Minibinder against a DUF1993 domain-containing protein: what each mutation does at the interface

Target, a DUF1993 domain-containing protein from Xylariales fungi: MVSLYSISIPVLINTLVTASDVLKKGGQHAQDKGIPISEYLDARIYEDMLPLHFQIRILAATALKAVERLTGTAPPALDADKERTTLGEWLAVIDETLEVLRGVDRAAVDGKEQTKVPCVFGPEKYEATLVDYVQGYPIPTVYFHLNMIYAILRGKGVPLGKMDYMKPLMQGFTKV
Starting binder, a 64-residue minibinder: MRRRRRRRYRRELEREIRKSVEYIREQKRKGESKAKLKKIAQEIIDSSPFSNNEEFYEAIKKAL

Folding the sequences together gives this model.
Amino acid sequence: MVSLYSISIPVLINTLVTASDVLKKGGQHAQDKGIPISEYLDARIYEDMLPLHFQIRILAATALKAVERLTGTAPPALDADKERTTLGEWLAVIDETLEVLRGVDRAAVDGKEQTKVPCVFGPEKYEATLVDYVQGYPIPTVYFHLNMIYAILRGKGVPLGKMDYMKPLMQGFTKV
Amino acid sequence: MRRRRRRRYRRELEREIRKSVEYIREQKRKGESKAKLKKIAQEIIDSSPFSNNEEFYEAIKKAL
């Protein structure tokens, strides 16, 4: 039987690692081109969508909420109102989130597969087992916002390939 | 066909805004603290099917 921990925490970790890696490549590209990092952080796919820095924040916030629901204990809150204008500040958000994720004890999560929790989606209220919750909300949501990060950076011309996205996600793979 | 998809998207966005704003107003009428209302609004923004939409984001912030 696959553990609740194994299908949740490592996946969240890997999405945050990928986000950090592609953002660092974005930062290097901005520097190489002499472009202010604010042009990247404020970039968006389309005018009615939210910018890159929002995508980073919601990626981290989603992972932190998942930790709270999986463990029953709220981790330190991300200050969503703090203005962050540098790449270093946003990479620190990711690093702090990774520290939380890597600190989750498997014993605090495993065994709760059939535990039901309340879930909200906008104003709508739902109930789901933790397995169903994990598969239905935090995991698809972190991938959605990781894809937004990747696509916004690629749209700025950052030389990102599919392997830049996949490599951290393949950490459980063994080369043969 | 593009016009039809724009009408459906627009209707869905407006419906989601209306439901979300009314939920926030309901919590306000129940006497929830300002801090609690901000947490509720942020969770709505982050979890909504329109979470990456600026009009939705601004409407929720304005309802606070």

The site on the target mixes greasy and charged surface. L50, F54 and I58 offer hydrophobic contact, with M49 close by. R44 and R57 are positive, while D48, D81 and E124 are negative. F121, G122 and P123 form another edge of the site.

The binder is three helices. In the starting design, K19 and Y23 on helix 1 face the target's E124 and P123. On helix 2, I45 lies against F54, D46 forms a salt bridge with R57, and S47 sits by F121 and Y137. N52, in the loop before helix 3, meets M49, L50 and Q55. On helix 3, E54 pairs with R44, and Y57 covers L50 and F54.

Nothing here has been tested at the bench: the structures are models, and every effect on binding is a computed prediction.

Each mutant below is built on the working design, meaning the best design so far, and is compared with it.

1. The first mutant carries K39A and Q42N, both on helix 2. It is a better predicted binder than the starting design, so both mutations are carried forward. K39 has no steady contact with the target, and neither does A39. At position 42, the glutamine only grazes the target's R57 and A80, while the asparagine rests on A80 and hydrogen-bonds to D81. S47 loses its contact with Y137. The new polar contact with D81 may explain the gain, but the two mutations came together, so neither can claim it alone.

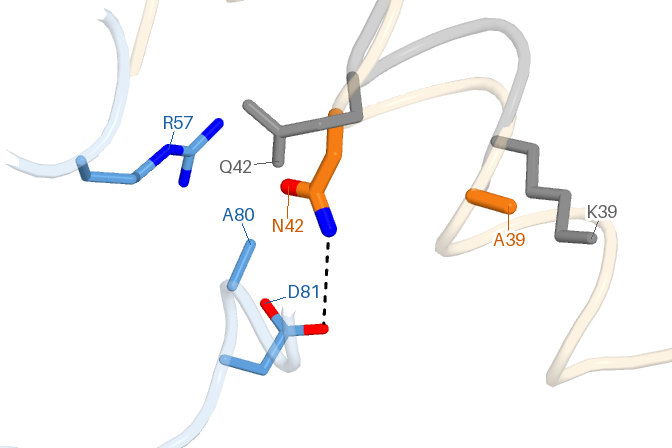
K39A and Q42N on the binder, with the target's R57, A80 and D81; the old side chains are gray, the new ones orange and the target's residues blue. Here and below, any dashes link polar atoms that lie close in one sampled model; the text goes by what most predictions agree on, which may be fewer bonds.

2. This mutant pairs D46E on helix 2 with E58K on helix 3. It scores about level with the working design in the predictions, which therefore stays as it was. D46 makes a salt bridge with the target's R57, and E46 keeps it while also resting on R57 and I58. Position 58 has no steady target contact with either residue. N42 loses its hydrogen bond to D81. The likely reason for so little change is that glutamate has the same negative charge as aspartate, so R57 still has its partner.

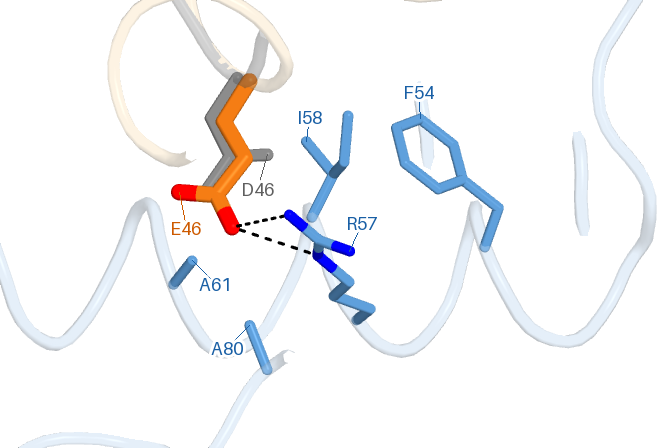
D46E on the binder, with the target's F54, R57, I58, A61 and A80.

3. Here the mutations are Y23Q on helix 1 and D46G on helix 2. Predicted affinity falls a long way, and neither is kept. In the working design, Y23 lies against the target's P123 and D46 holds R57 in a salt bridge. The model of the mutant is too uncertain for its new contacts to be read. Glycine has no side chain to offer R57, which probably contributes, but this mutant can't separate that loss from the change at position 23.

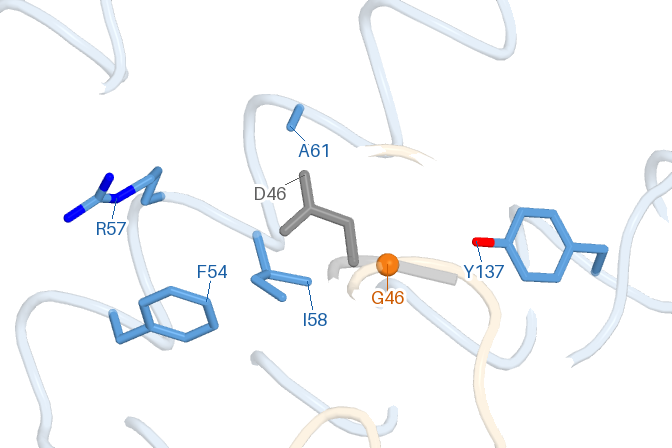
D46G on the binder, with the target's F54, R57, I58, A61 and Y137.

4. The mutation is Y23W, alone, on helix 1. It makes no real difference to predicted binding, and the working design keeps its tyrosine. Y23 rests on the target's P123, whereas W23 has no steady contact with the target at all. Tryptophan is also aromatic, but it is bulkier, and in this model it does not take over the tyrosine's place. The level result suggests that the contact with P123 adds little to the prediction by itself.

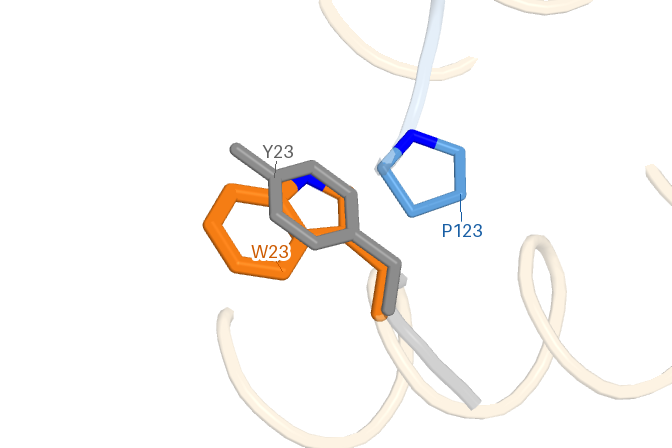
Y23W on the binder, with the target's P123.

5. The mutation is E54L, alone, at the start of helix 3. It ranks higher than the working design in the predictions and is carried forward. E54 forms a salt bridge with the target's R44 and touches L50. L54 gives up that salt bridge but still lies against L50 and now reaches D48 as well. The backbone hydrogen bond between position 54 and D48 is present in both. A plausible reason is that leucine, being hydrophobic, suits L50 better than a charged glutamate does, by enough to outweigh the lost pairing with R44.

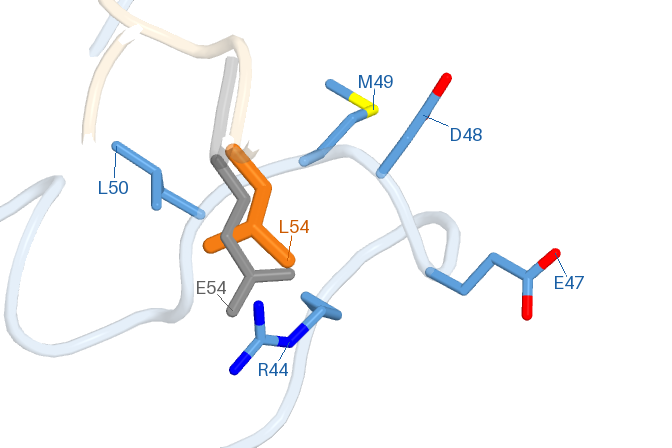
E54L on the binder, with the target's R44, E47, D48, M49 and L50.

6. This mutant combines I45V on helix 2 with N53Q in the loop. It is a poorer predicted binder, so the working design is unchanged. I45 rests on the target's F54, but the shorter V45 loses that contact and only grazes L50. Q53 does more than N53 did, lying against L50 and forming a backbone hydrogen bond with D48. Elsewhere, D46 loses its salt bridge with R57 and N42 its hydrogen bond to D81, while Y23, K34 and K38 pick up contacts. Valine's smaller size may leave F54 less well covered, though the pair doesn't isolate that effect.

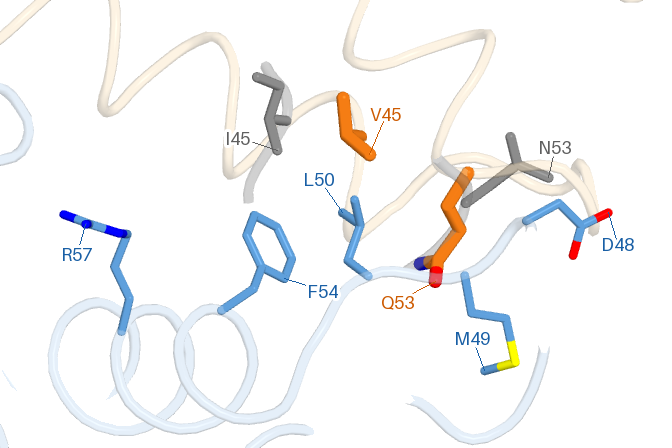
I45V and N53Q on the binder, with the target's D48, M49, L50, F54 and R57.

7. The mutations are E43D on helix 2 and N52M in the loop. Together they are predicted to impair binding, and neither is adopted. E43 has only slight contact with the target, while D43 rests on F121 and hydrogen-bonds to the backbone of G122. N52 touches M49 and hydrogen-bonds to Q55 and to the backbone of L50. M52 spreads over M49, Q55, F144 and M148, but its nonpolar side chain can't replace those hydrogen bonds, which may be the cost. K19 also loses its contact with P123. The result belongs to the pair.

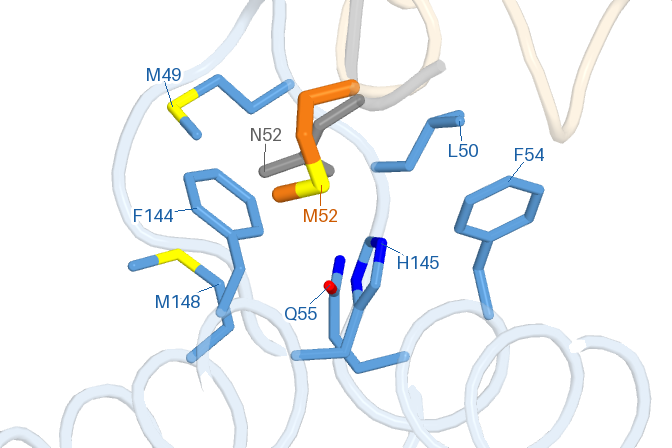
N52M on the binder, with the target's M49, L50, F54, Q55, F144, H145 and M148.

8. The mutation is D46W, alone, on helix 2. Predicted affinity drops sharply, and the aspartate stays. D46 has a salt bridge with the target's R57, contact with I58 and a hydrogen bond from its backbone to Y137. W46 lies against I58 and A61, and the other two interactions are gone. Y23 and K38 gain polar contacts elsewhere, while N42 loses its own to D81. The likeliest reason is charge: tryptophan adds hydrophobic surface but leaves R57 without its acidic partner.

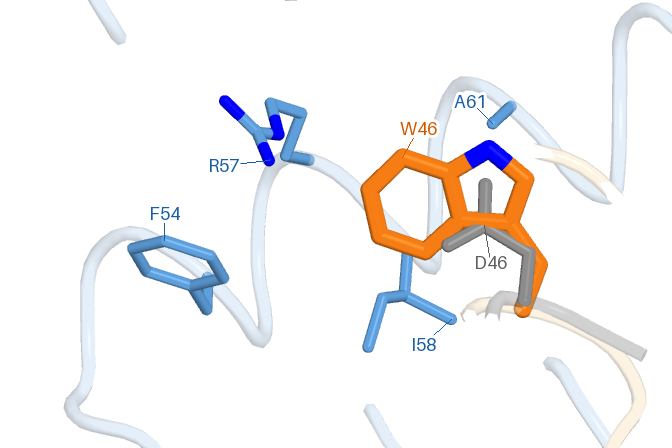
D46W on the binder, with the target's F54, R57, I58 and A61.

9. The mutation is I45E, alone, on helix 2. This mutant scores below the working design in the predictions, and the isoleucine is kept. I45 rests on the target's F54, while E45 abandons that contact for a salt bridge with R57. N42 also loses its hydrogen bond to D81, and N52 its contact with M49. The new salt bridge evidently doesn't make up for what is lost, perhaps because a charged side chain is a poor match for the aromatic F54.

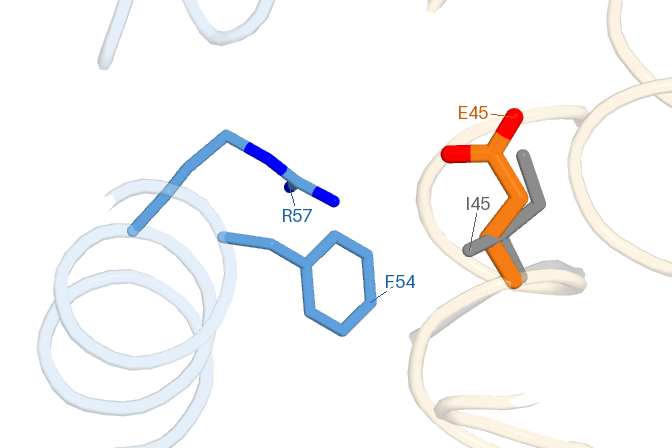
I45E on the binder, with the target's F54 and R57.

10. The mutation is Y57K, alone, on helix 3. It is predicted to weaken binding, and Y57 remains. Both the tyrosine and the lysine lie against the target's L50 and F54, so the list of neighbors is the same. The one listed loss is elsewhere, in the hydrogen bond from D46's backbone to Y137. What changes at position 57 is the kind of surface: lysine is charged and not aromatic, so it is probably a poorer partner for F54 and L50.

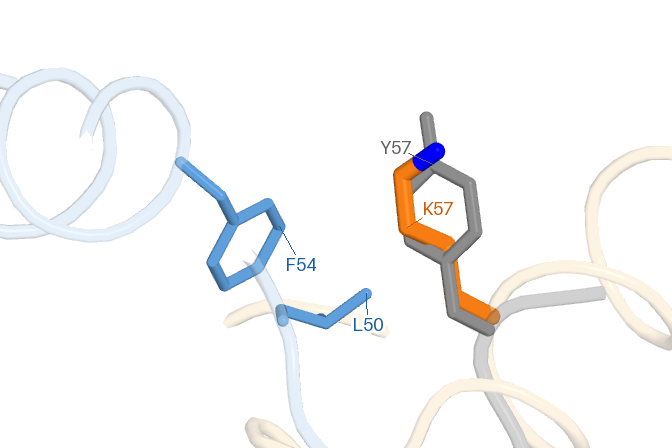
Y57K on the binder, with the target's L50 and F54.

11. This mutant has I45M on helix 2 and N53R in the loop. It ranks lower than the working design in the predictions, and neither mutation is carried forward. I45 rests on the target's F54, but M45 has no steady contact. N53 has only slight contact with D48 and L50, while R53 forms a salt bridge with D48 and hydrogen-bonds to its backbone. N52 loses its contact with M49. Arginine's positive charge suits D48, yet the mutant still falls short, perhaps because hydrophobic cover over F54 is lost.

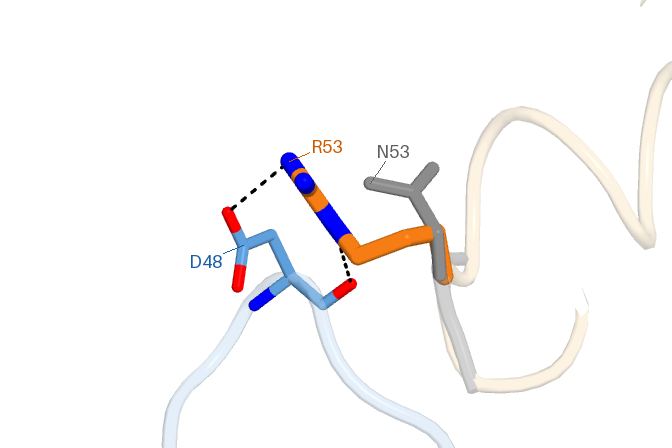
N53R on the binder, with the target's D48.

12. The mutations are I44V on helix 2 and S51V in the loop. The pair is predicted to improve binding, and both are carried forward. I44 rests on the target's G122 and P123, and V44 has only slight contact with them. S51 grazes several residues, while V51 settles against F54 and H145. Y23 gains a hydrogen bond to the backbone of G122, but D46's backbone loses its bond to Y137, and N52 loses one to the backbone of L50. The hydrophobic valine at 51 may well be what helps, but the two mutations were not separated.

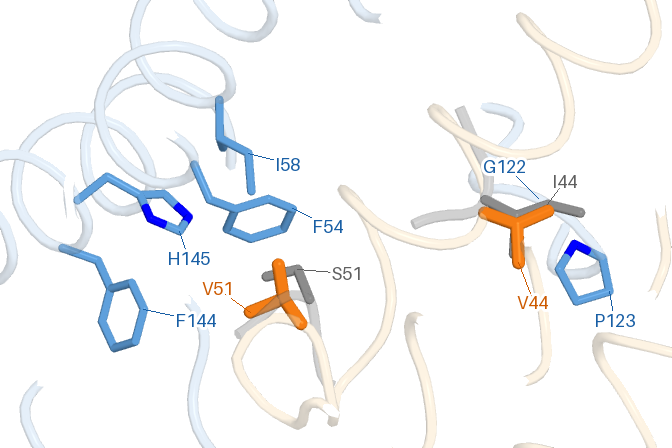
I44V and S51V on the binder, with the target's F54, I58, G122, P123, F144 and H145.

13. Here Y23S on helix 1 is combined with I45M on helix 2. The mutant is a poorer predicted binder, and the working design stands. Y23 touches the target's G122 and P123 and hydrogen-bonds to the backbone of G122. S23 keeps only the contact with P123. M45 still rests on F54, as I45 does. E43, V44 and S47 gain contacts, while N42 loses its hydrogen bond to D81. Serine is much smaller than tyrosine and covers less of this edge, which may matter, but the mutant can't say which mutation does the harm.

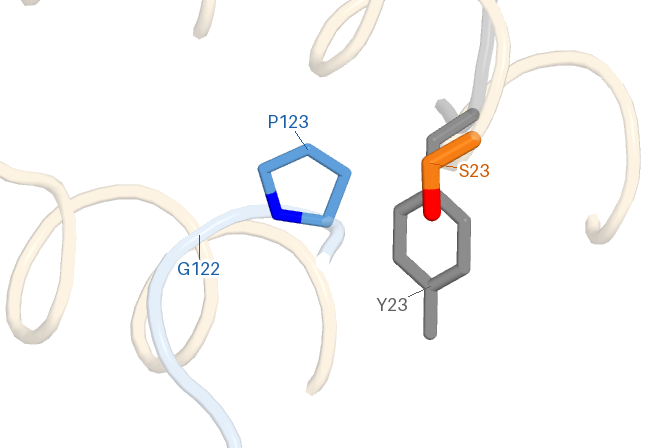
Y23S on the binder, with the target's G122 and P123.

14. The mutations are K19Y on helix 1 and E43G on helix 2. Predicted affinity falls heavily, and both are left out. K19 rests on the target's P123 and forms a salt bridge with E124. Y19 keeps the first contact but, being uncharged, not the second. Position 43 has no steady target contact before or after. The lost charge pairing is a reasonable suspect, but the contacts don't show what the glycine does, so the size of the drop is not fully explained.

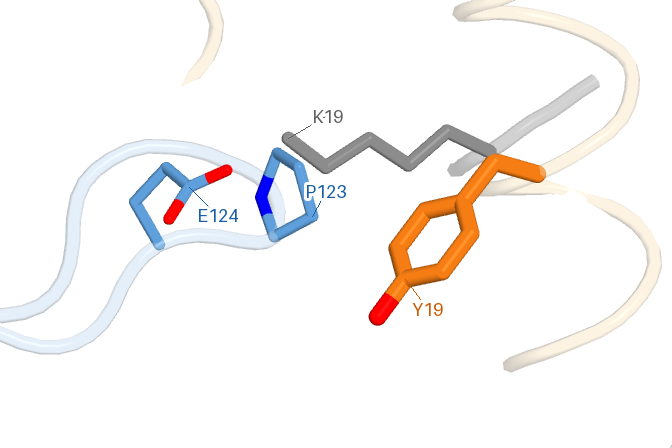
K19Y on the binder, with the target's P123 and E124.

15. The mutation is S47D, alone, on helix 2. It leaves predicted binding essentially where it was, so the serine is retained. S47 rests on the target's F121. D47 does the same and adds a hydrogen bond to Y137. Aspartate is still a fairly small, polar side chain, which may be why it fits here without harm. The extra hydrogen bond brings no visible benefit in the prediction.

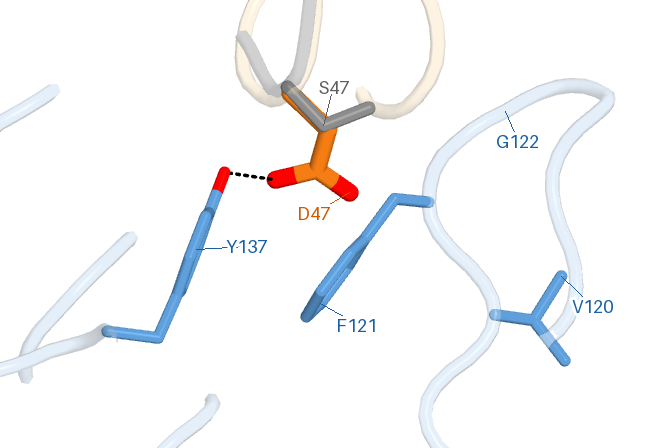
S47D on the binder, with the target's V120, F121, G122 and Y137.

16. This mutant carries E43R on helix 2 and N52Y in the loop. It scores far below the working design in the predictions, and neither mutation is kept. E43 has no steady target contact, but R43 brings a positive charge close to the target's K65, where like charges should repel. N52 rests on M49 and hydrogen-bonds to Q55. Y52 keeps M49 and gains a backbone hydrogen bond with L50, but loses Q55. V44, S47 and V51 gain contacts, and Y23 loses its hydrogen bond to G122. The shares of the two mutations can't be separated.

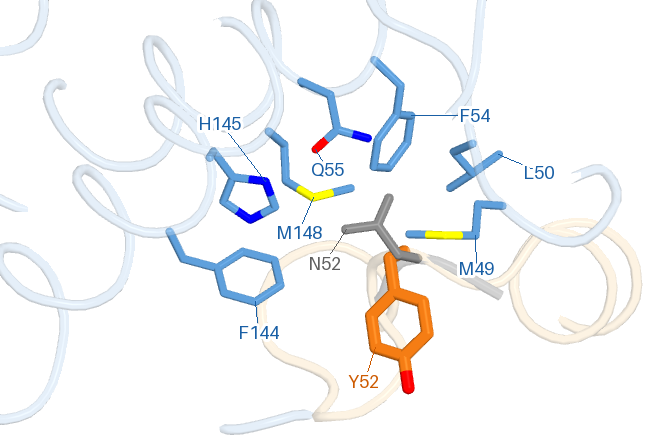
N52Y on the binder, with the target's M49, L50, F54, Q55, F144, H145 and M148.

17. The mutation is S47L, alone, on helix 2. It is a much poorer predicted binder, and S47 stays. On paper the contacts grow: S47 rests on the target's F121, while L47 touches both F121 and Y137, and N52 gains a backbone hydrogen bond with L50. The contacts therefore don't account for the drop. Leucine is larger than serine and nonpolar, and one or both of those properties may be what this spot tolerates badly.

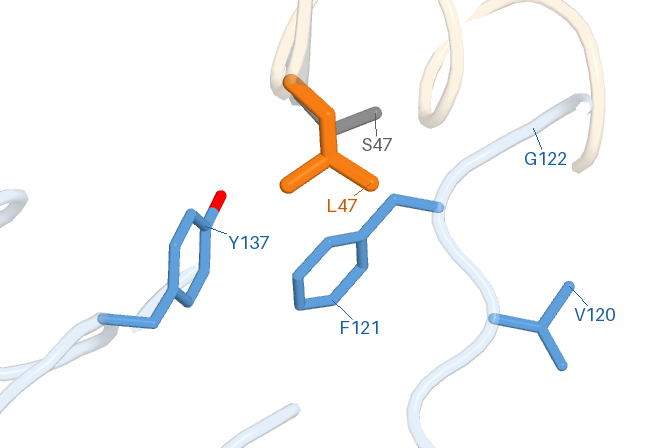
S47L on the binder, with the target's V120, F121, G122 and Y137.

18. The mutations are N42Q on helix 2 and Y57E on helix 3. The pair is predicted to impair binding severely, and neither is adopted. N42 hydrogen-bonds to the target's D81, whereas Q42 rests on R57 and A80 instead. Y57 covers L50 and F54, while E57 reaches only L50. K38 gains a salt bridge with D81 just as K61 loses one. Swapping an aromatic side chain for a charged one beside F54 is a likely part of the cost, though the share of N42Q is unknown.

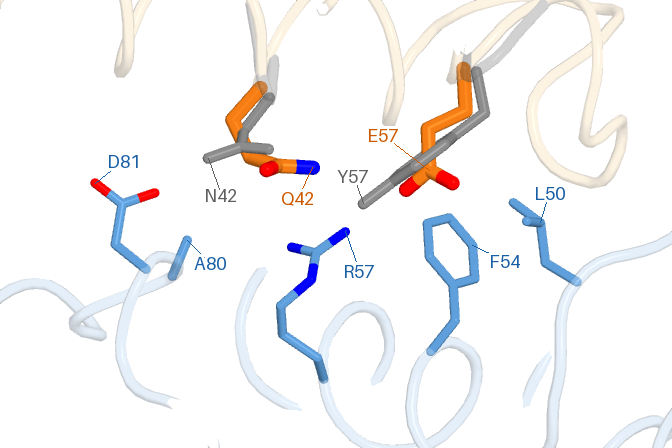
N42Q and Y57E on the binder, with the target's L50, F54, R57, A80 and D81.

The best design overall is therefore the working design as it stood after mutant 12, with K39A, Q42N, I44V, S51V and E54L. It is predicted to bind far better than the starting design.

Final binder: MRRRRRRRYRRELEREIRKSVEYIREQKRKGESKAKLKAIANEVIDSSPFVNNLEFYEAIKKAL

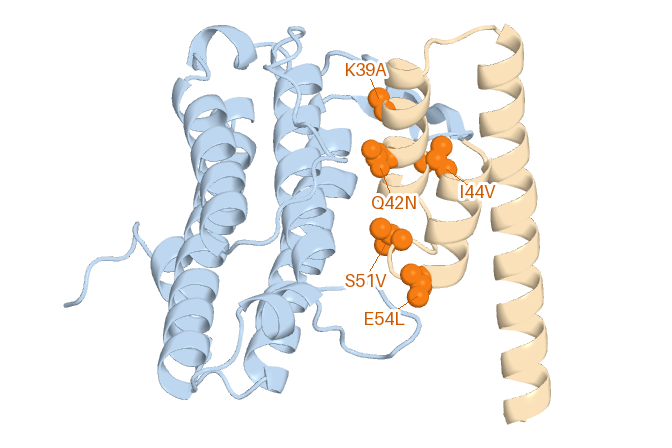
The whole final complex, with the target in pale blue, the binder in pale orange and the side chains that differ from the start as orange spheres.

What does this target want from a binder? The predictions favor a hydrophobic center with well-placed charges around it. Over the target's F54 and L50, they favor isoleucine at 45 and tyrosine at 57. Glutamate at 45 and lysine at 57 each do worse alone, and valine or methionine at 45 appears only in pairs that lose. Leucine at 54 beats glutamate in a clean single comparison. Valine at 51 looks useful against F54 and H145, but it arrived together with I44V.

Facing R57, position 46 needs an acid. Aspartate and glutamate score alike, while tryptophan fails alone and glycine fails in a pair. Asparagine at 42, near D81, is favored over glutamine, though other mutations came along both times. Lysine at 19 suits E124, and its one replacement lost heavily alongside E43G.

Position 47 accepts serine or aspartate, but not leucine. Position 23 tolerates tryptophan, while glutamine and serine there have been seen only in losing pairs. Asparagine at 52 is the safer choice, since methionine and tyrosine both came in losing pairs. Those pairs also changed E43, which is best left alone until it is tested singly.

The main things to avoid are charge over F54, losing the acid opposite R57, and judging a mutation by its number of contacts. S47L gains contacts and still ranks much lower in the predictions.